# Fitting an antibody to a surface of glycines and charges

How does an antibody grip a surface that offers bare backbone in one place and long, charged side chains in the next? This site, on a dinitrogenase iron-molybdenum cofactor biosynthesis protein from Methanomicrobiales, combines glycine-rich loops with helices bearing polar and small hydrophobic groups. All structures and binding effects described here are computed, not measured.

Target sequence: MRICITSKGTDPQDPVEERFGRSPYFLIIDQKTGKWTAVTNPVAADVGGVGPRAAQLLVDNDVSVVITGNVGGNARTALESAGIDVFLVREAATAASAYELYQKGSLQPLF

Starting antibody Fv: VH: QVQLQQSGAELVRPGTSVKISCKASGYTLKGLVIGWVKQRPGHGLEWIGDIFLLLGITNYNEKFKGKATLTADTSSSTAYMQLSSLTSEDSAVYFCATSIERKIYWGQGTTLTVSS VL: DIQMTQSSSSFSVSLGDRTTITCKASEDIEGYLAWFQQKPGNAPRLLISGAFDLQTGVPSRFSGSGSGKDYTLSITSLQTEDVATYYCQQYLDDLETFGGGTKLEIK

Structure prediction before any mutation:
Amino acid sequence: MRICITSKGTDPQDPVEERFGRSPYFLIIDQKTGKWTAVTNPVAADVGGVGPRAAQLLVDNDVSVVITGNVGGNARTALESAGIDVFLVREAATAASAYELYQKGSLQPLF
Amino acid sequence: QVQLQQSGAELVRPGTSVKISCKASGYTLKGLVIGWVKQRPGHGLEWIGDIFLLLGITNYNEKFKGKATLTADTSSSTAYMQLSSLTSEDSAVYFCATSIERKIYWGQGTTLTVSS
Amino acid sequence: DIQMTQSSSSFSVSLGDRTTITCKASEDIEGYLAWFQQKPGNAPRLLISGAFDLQTGVPSRFSGSGSGKDYTLSITSLQTEDVATYYCQQYLDDLETFGGGTKLEIK
């Protein structure tokens, strides 16, 4: 299972990015291998329409779960339609720590 | 390069409906969000809403809920906007637009005239 | 809903002058601001995104500045082809909002 955390940087120790669609990077961990992969979000700086397009990027990367600070209404609809589970994080400073909270069951599901 | 081609000008009567099209070409449909903008003479630009072509997911300016209905035909790369219960206030130029790689591509505009 | 205000609806300016157009948001939009130029009969043209980022092919006499709620478009050495209406737009959230527009005319 591949899990995405929205991040300000390419390293698991970089800060979480709170906005989903505007996140400059998606850090994806493969639960089976423990391997992290950084994906640049090409739509992050676009004028409008970024939420659904970012969700489609996660579909294209076989993501099953996203951990982020908040999700706009259009992005939420796109993630729900794609069957991607969304967990909100408020207390984690880094992508790695957000993933640890998810593994412990400490994050709130959005839906 | 993305090109957006809109349907032609419309002259219609009050109380009727009209459907304006916006066909996208020159880009992979995956990832296109088509926005719609109204421009009345002297009133500037108003964002109506947008649609994600792949999944038909819509987002509306509250002002246009009940007035505008956005749909898509994924097989033809075409977005549609239907305007209902037309009045003279709906007379405007309507643009479609999409943002890709920090650029915006605009349709040529569709003039709607609602005349009694 | 984030409202965008352009306080001046029109300016008359001389060729070669420096001109500024202001745009105020009702809430902090974190630099998610675009400037558009529109001439009669044409679709709007994106000049600046991200408050500061000049689009390819836009003359360097155009620049953007500002932060938070307050943003400015500057045009140095005004040219005849700069006669147009200028709109700001916020795109922070799912809902996009345009300012009312500012028309530039030559004296």
């Amino acid at each position: 299972m591949r899990i995405c955390i929205t991040s300000k940087g390419t390293d698991p120790q970089d800060p979480v990015e709170e906005r989903f669609g505007r996140s400059p990077y998606f850090l994806i961990i493969d639960q089976k291998t423990g391997k992290w992969t950084a994906v640049t979000n090409p739509v992050a700086a676009d004028v409008g329409g970024v939420g659904p397009r970012a969700a489609q990027l996660l579909v294209d990367n076989d993501v099953s779960v996203v951990i982020t600070g908040n999700v706009g209404g259009n992005a939420r609809t796109a993630l729900e339609s794609a069957g991607i589970d969304v967990f909100l994080v408020r207390e984690a400073a880094t992508a790695a720590s957000a993933y640890e909270l998810y593994q412990k069951g400490s994050l709130q599901p959005l839906f | 390069q993305v090109q957006l081609q809109q349907s032609g000008a419309e002259l219609v009567r009050p109380g009727t409906s009209v459907k304006i099209s916006c066909k996208a070409s020159g880009y992979t449909l995956k990832g296109l969000v088509i926005g719609w903008v109204k421009q009345r003479p002297g009133h500037g630009l108003e964002w109506i809403g947008d649609i994600f072509l792949l999944l038909g997911i819509t987002n509306y300016n509250e002002k246009f809920k009940g007035k505008a209905t956005l749909t898509a035909d994924t097989s033809s790369s075409t977005a549609y906007m239907q305007l209902s219960s037309l009045t003279s206030e709906d007379s405007a130029v309507y643009f479609c637009a999409t943002s890709i790689e920090r650029k915006i591509y605009w349709g040529q505009g569709t003039t709607l005239t609602v005349s009694s | 809903d984030i409202q965008m205000t352009q306080s001046s609806s029109s300016f008359s300016v001389s060729l070669g002058d420096r001109t500024t157009i202001t745009c105020k948001a009702s809430e902090d939009i974190e630099g998610y601001l675009a400037w558009f130029q529109q001439k009669p009969g044409n679709a709007p043209r994106l000049l600046i995104s991200g408050a500061f980022d000049l689009q390819t092919g836009v003359p360097s006499r155009f620049s953007g500045s500002g932060s938070g709620k307050d943003y400015t478009l500057s045009i140095t050495s005004l040219q005849t082809e700069d006669v147009a209406t200028y709109y700001c737009q916020q795109y922070l959230d799912d809902l996009e909002t345009f300012g009312g527009g500012t028309k530039l005319e030559i004296k």

Binder residues carry H: or L: for the heavy or light chain, each numbered sequentially; target residues have no prefix. Initially, CDR-H3 lies along Ala45, Asp46 and Val47, CDR-H1 and CDR-H2 face the helices, and the light chain reaches Arg19 and Arg22. Each round modifies the reference, the best design so far, and is judged against it.

## Round 1: L:D94W

Here's the takeaway for L:D94W: predicted binding holds steady. In CDR-L3, L:Asp94 hydrogen-bonds to the Gly73 backbone, whereas tryptophan rests against Gly72 and Gly73. Nearby, L:Leu92 and L:Asp93 engage Arg19. The new contacts apparently just offset the lost bond, and the edit is not kept.

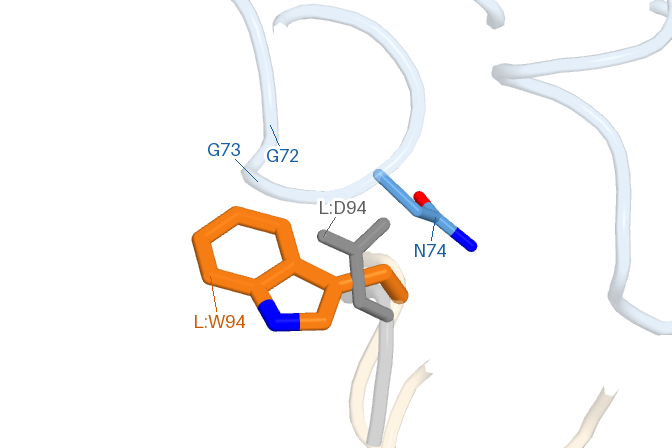
L:D94W, with the old side chain gray, the new one orange, and target Gly72, Gly73 and Asn74 blue. Each close-up shows one of several predicted models, with close polar atoms joined by dashes; the text goes by what most predictions agree on, which may be fewer bonds.

## Round 2: H:G31Y

Were the binder to take on H:G31Y, the expected result would be improved binding. H:Gly31 in CDR-H1 only grazes Arg53. Tyrosine lies against Arg53 and Gln56 and hydrogen-bonds to Asp60. A broad ring with a polar tip seems well suited to this polar helix face. This design becomes the reference.

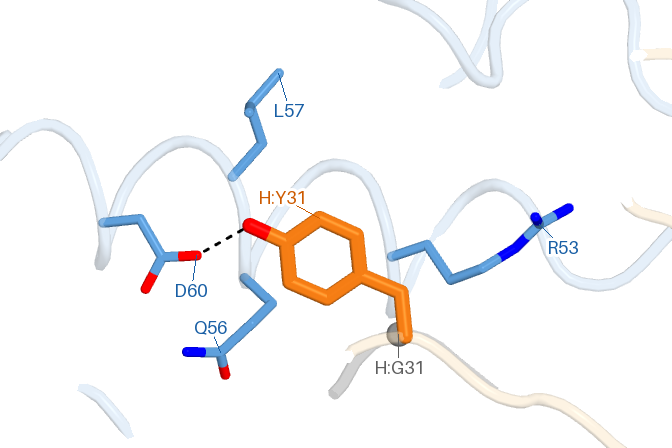
H:G31Y beside target Arg53, Gln56, Leu57 and Asp60.

## Round 3: H:S99R

Under H:S99R, the interface is predicted to become much weaker. H:Ser99 in CDR-H3 touches Val47 and hydrogen-bonds to its backbone, while its own backbone bonds to Arg53. Arginine keeps all this and reaches Gly48, so the contacts do not explain the loss. Crowding, or positive charge near Arg53, may be responsible. Serine stays.

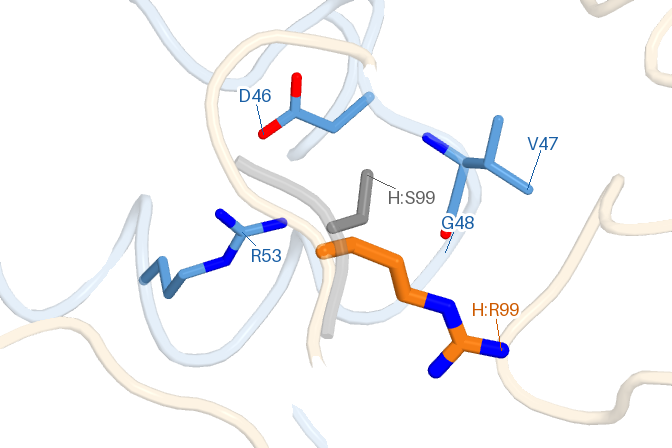
H:S99R with target Asp46, Val47, Gly48 and Arg53.

## Round 4: H:N59S + L:E30D

The binder with H:N59S + L:E30D is a stronger predicted hit than the reference. In CDR-H2, H:Asn59 simply touches Asn74, whereas serine hydrogen-bonds to it. In CDR-L1, the shorter L:Asp30 preserves the salt bridge to Arg19. Elsewhere, H:Leu55 gains contact with Ala78. Either shortening could improve the polar fit, and both edits carry forward.

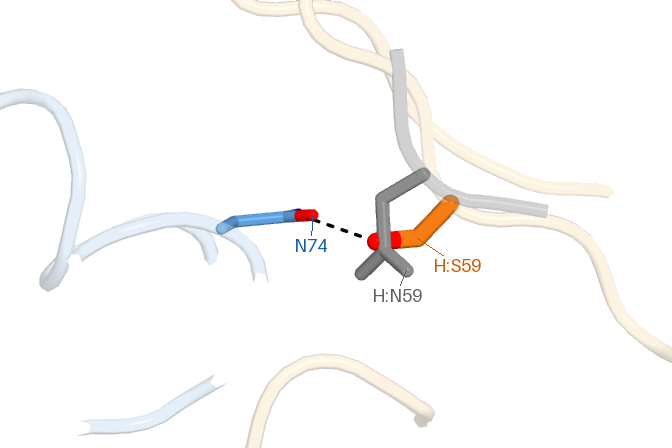
H:N59S beside target Asn74.

## Round 5: H:V33A + H:S99D

The takeaway for H:V33A + H:S99D is that modelled binding deteriorates sharply. H:Val33 in CDR-H1 covers Gly49 and Arg53, while alanine scarcely reaches Arg53. H:Asp99 trades the Val47 backbone bond for one to Gly48 and presses against Asp46. Lost packing and repulsion between acids are both plausible causes. Neither edit is kept.

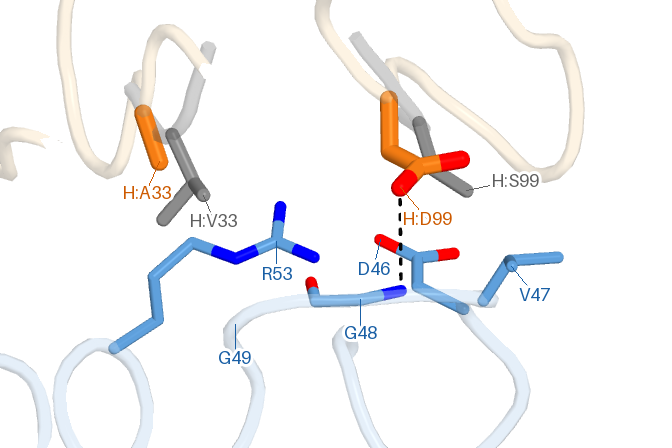
H:V33A + H:S99D with target Asp46 through Gly49 and Arg53.

## Round 6: H:L55S + H:S99L

Were the binder to adopt H:L55S + H:S99L, the predicted result would be a large loss of binding. The edits remove the CDR-H2 leucine that touches Ala78 and the serine hydroxyl beside the Val47 backbone. No reliable bound arrangement emerges, so there are no new contacts to interpret. The reference stands.

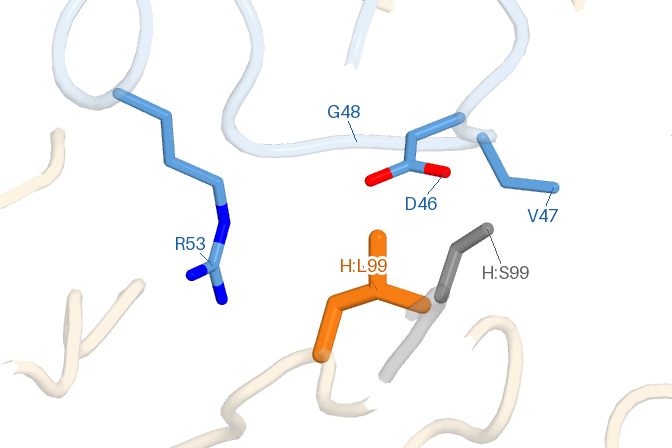
H:S99L with target Asp46, Val47, Gly48 and Arg53.

## Round 7: H:T28N + H:L29V

Under H:T28N + H:L29V, the computed interface becomes stronger. Neither CDR-H1 position makes lasting contact with the target, before or after. However, H:Tyr31 gains packing against Leu57, while H:Lys30 loses its packing against Asp60. The benefit may be indirect, through a change in how the loop sits. Both edits enter the reference.

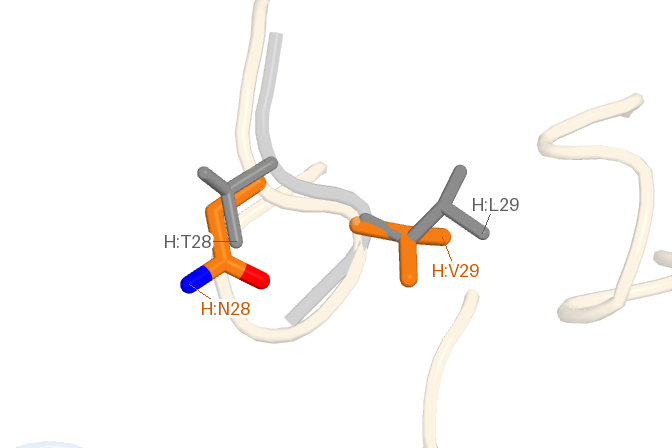
H:T28N + H:L29V, with no target residue near enough to draw.

## Round 8: H:R102Q

The binder with H:R102Q is predicted to be a comparable hit to the reference. At this CDR-H3 position, both residues touch Ala45 and bond to Asp46 through their own backbone. That bond needs no particular side chain, which may be why the positive charge is dispensable. The reference keeps arginine.

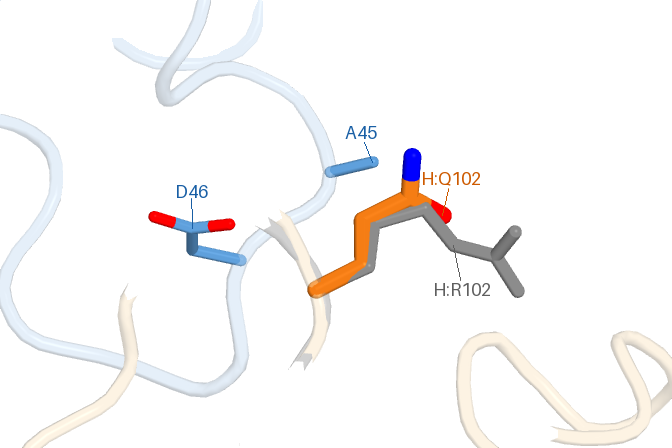
H:R102Q beside target Ala45 and Asp46.

## Round 9: H:V33Y + L:Y91L

Here's the takeaway for H:V33Y + L:Y91L: predicted binding deteriorates greatly. H:Tyr33 adds Gly48 to valine's contacts. In CDR-L3, L:Tyr91 lies against Arg22 and Val47; leucine keeps Val47 but meets Arg22 only through its own backbone. L:Asp94 also loses its bond to Gly73. Aromatic rings pack well against arginine, so removing this one may be costly, although the pair does not isolate it. Both edits are dropped.

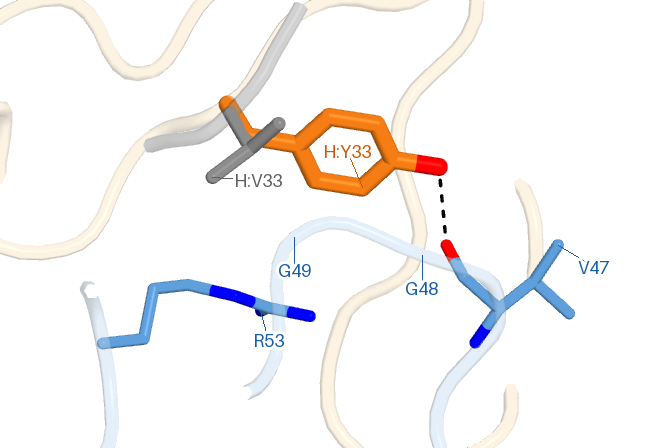
H:V33Y with target Val47, Gly48, Gly49 and Arg53.

## Round 10: H:Y31N + L:L92W

Were the binder to take on H:Y31N + L:L92W, a large loss of binding would be expected. H:Asn31 gives up tyrosine's packing along Gln56 and Leu57 and its bond to Asp60. In CDR-L3, L:Trp92 engages Arg19, which leucine only brushes, but the salt bridge from L:Asp30 disappears. Either side of the interface could be suffering, and the reference is unchanged.

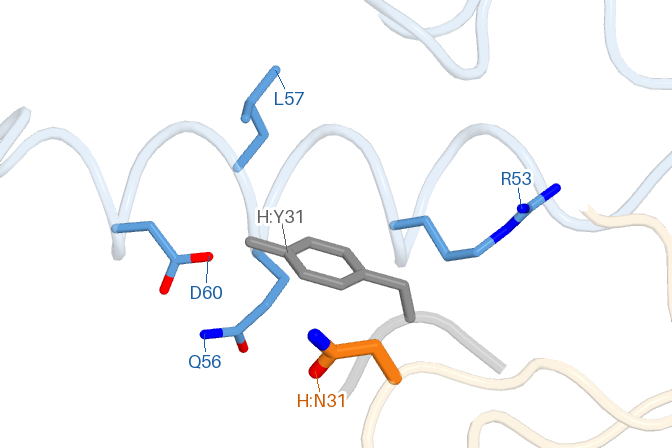
H:Y31N with target Arg53, Gln56, Leu57 and Asp60.

## Round 11: H:R102Y + L:Y91Q

Under H:R102Y + L:Y91Q, the modelled interface becomes far weaker. H:Tyr102 preserves the Ala45 and Asp46 contacts. L:Gln91, like leucine earlier, keeps Val47 but exchanges packing against Arg22 for a backbone hydrogen bond. The binder shifts, and L:Asp94 again releases Gly73. The repeated pattern suggests that the L:Tyr91 ring matters. Neither edit carries forward.

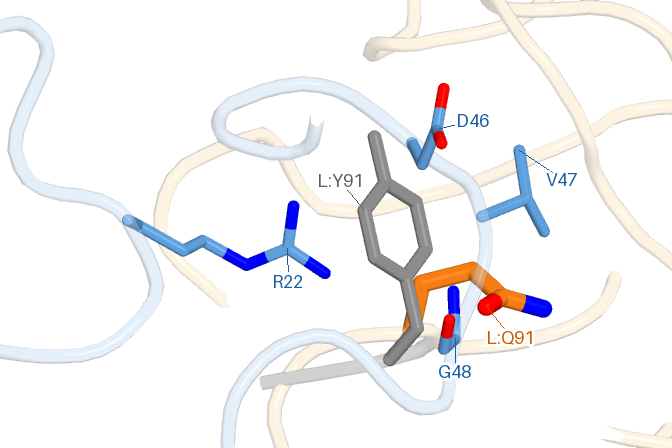
L:Y91Q with target Arg22, Asp46, Val47 and Gly48.

## Round 12: H:Y31R + H:F52S

The binder with H:Y31R + H:F52S is a much weaker predicted hit than the reference. H:Arg31 forms a salt bridge to Asp60 but lacks tyrosine's packing. In CDR-H2, H:Ser52 bonds to Gln56, abandoning phenylalanine's hold on Pro52 and Arg53, and the binder shifts. The new polar bonds apparently cannot replace the surface those rings cover. Both rings stay.

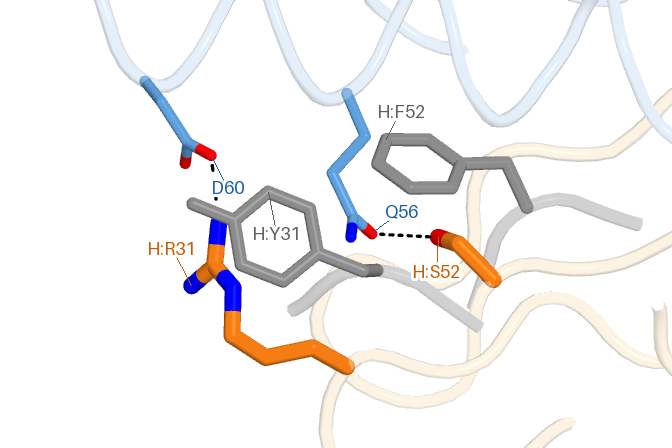
H:Y31R + H:F52S near target Gln56 and Asp60, with the old binder overlaid on the new pose.

## Round 13: H:I57H + H:S99Y

For H:I57H + H:S99Y, the takeaway is that computed binding deteriorates. H:Ile57 in CDR-H2 spans Asn74, Thr77 and Ala78, whereas histidine retains only Ala78. H:Tyr99 spreads from Asp46 to Gly49 but forfeits the Val47 backbone bond. Broader coverage of the loop seems insufficient to repay these losses, and the pair is set aside.

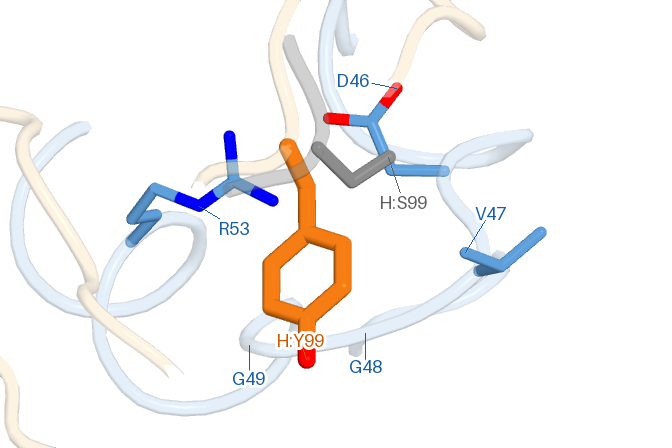
H:S99Y with target Asp46 through Gly49 and Arg53.

## Round 14: H:V33F + H:L55Q

Were the binder to adopt H:V33F + H:L55Q, predicted binding would be essentially unchanged. H:Phe33 keeps Gly49 and Arg53 and adds Gly48. H:Gln55 exchanges leucine's contact with Ala78 for a bond to the Pro52 backbone. The glycines seem to leave room for a ring, which further implicates L:Y91L in round 9, though opposing effects could cancel here. The reference stands.

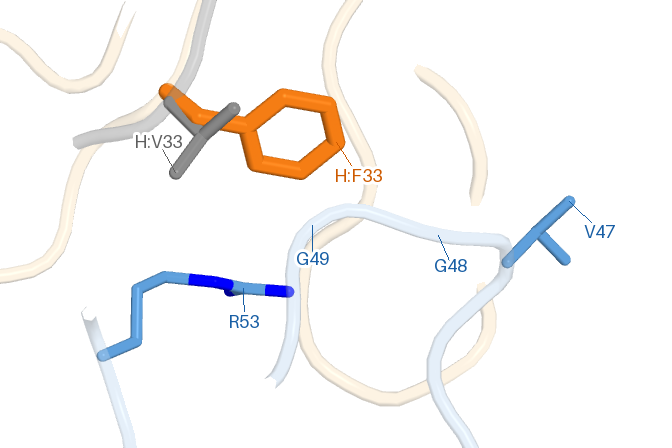
H:V33F with target Val47, Gly48, Gly49 and Arg53.

## Round 15: L:Y32H + L:D94N

Under L:Y32H + L:D94N, the interface is expected to weaken. L:Tyr32 in CDR-L1 touches Arg19 and Arg22, while the smaller histidine reaches only Arg22. L:Asn94 still touches Asn74 but loses aspartate's bonds to the Gly73 and Asn74 backbone, perhaps because an amide is a poorer acceptor than a carboxylate. Either loss could matter, and neither edit is kept.

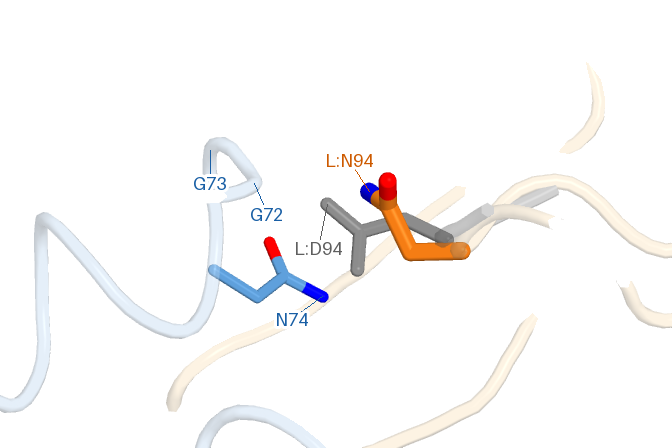
L:D94N beside target Gly72, Gly73 and Asn74.

## Round 16: H:F52L

The binder with H:F52L is modelled as a far weaker hit than the reference. Leucine keeps Pro52 but touches Gln56 in place of Arg53. Neighboring contacts rearrange: despite gains such as H:Ile57 reaching Ser81, H:Leu54 leaves Gln56, H:Leu55 leaves Ala78 and H:Ile57 leaves Asn74. Hydrophobicity alone appears insufficient, and the flat ring may help position CDR-H2. Phenylalanine stays.

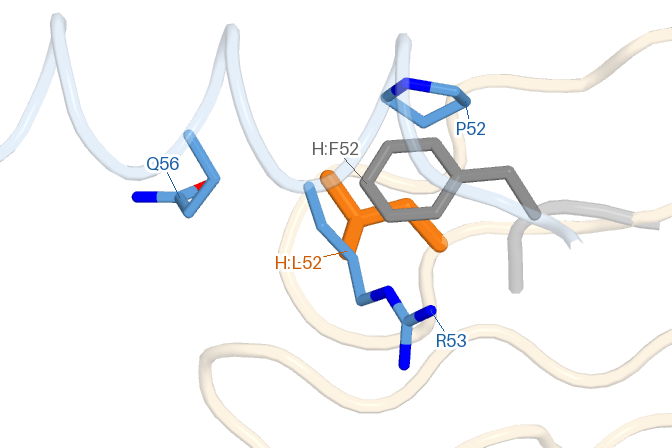
H:F52L with target Pro52, Arg53 and Gln56.

## What this target wants from a binder

The best design comes from round 7 and carries H:T28N + H:L29V + H:G31Y + H:N59S + L:E30D. It is predicted to bind far better than the start, with a confidently modelled interface.

Final antibody Fv: VH: QVQLQQSGAELVRPGTSVKISCKASGYNVKYLVIGWVKQRPGHGLEWIGDIFLLLGITSYNEKFKGKATLTADTSSSTAYMQLSSLTSEDSAVYFCATSIERKIYWGQGTTLTVSS VL: DIQMTQSSSSFSVSLGDRTTITCKASEDIDGYLAWFQQKPGNAPRLLISGAFDLQTGVPSRFSGSGSGKDYTLSITSLQTEDVATYYCQQYLDDLETFGGGTKLEIK

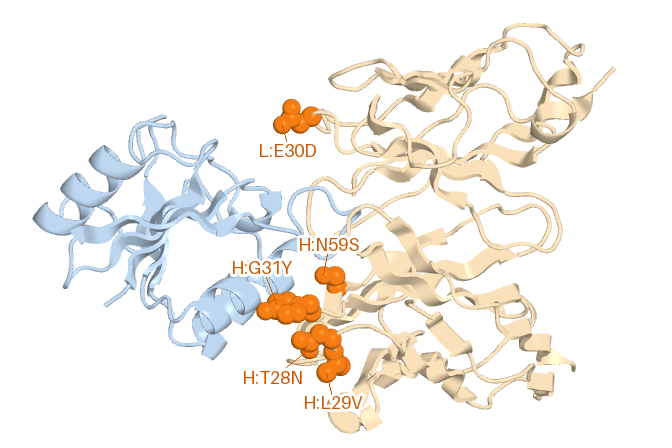
The final complex, with the target pale blue, the binder pale orange, and side chains that differ from the start as orange spheres.

Along the helix from Pro52 to Asp60, the predictions favor aromatic rings. Single edits support both H:Tyr31, which combines packing with a bond to Asp60, and H:Phe52, over Pro52 and Arg53. At the Val47 loop they favor small, neutral H:Ser99, while H:Glu101 and H:Arg102 hold Asp46 through their backbones.

Paired edits give less certain support to L:Tyr91 and L:Tyr32 against the target's arginines, hydrophobic H:Ile57 over Thr77 and Ala78, and short polar partners: H:Ser59 for Asn74 and L:Asp30 for Arg19. The CDR-H1 pair H:Asn28 and H:Val29 is also favored, despite lying outside the interface. There appears to be some latitude at H:Val33, H:Arg102 and L:Asp94.

The predictions argue against enlarging or charging H:Ser99, and against exchanging the interface rings for aliphatic or polar side chains, even when the replacement offers a new hydrogen bond or salt bridge.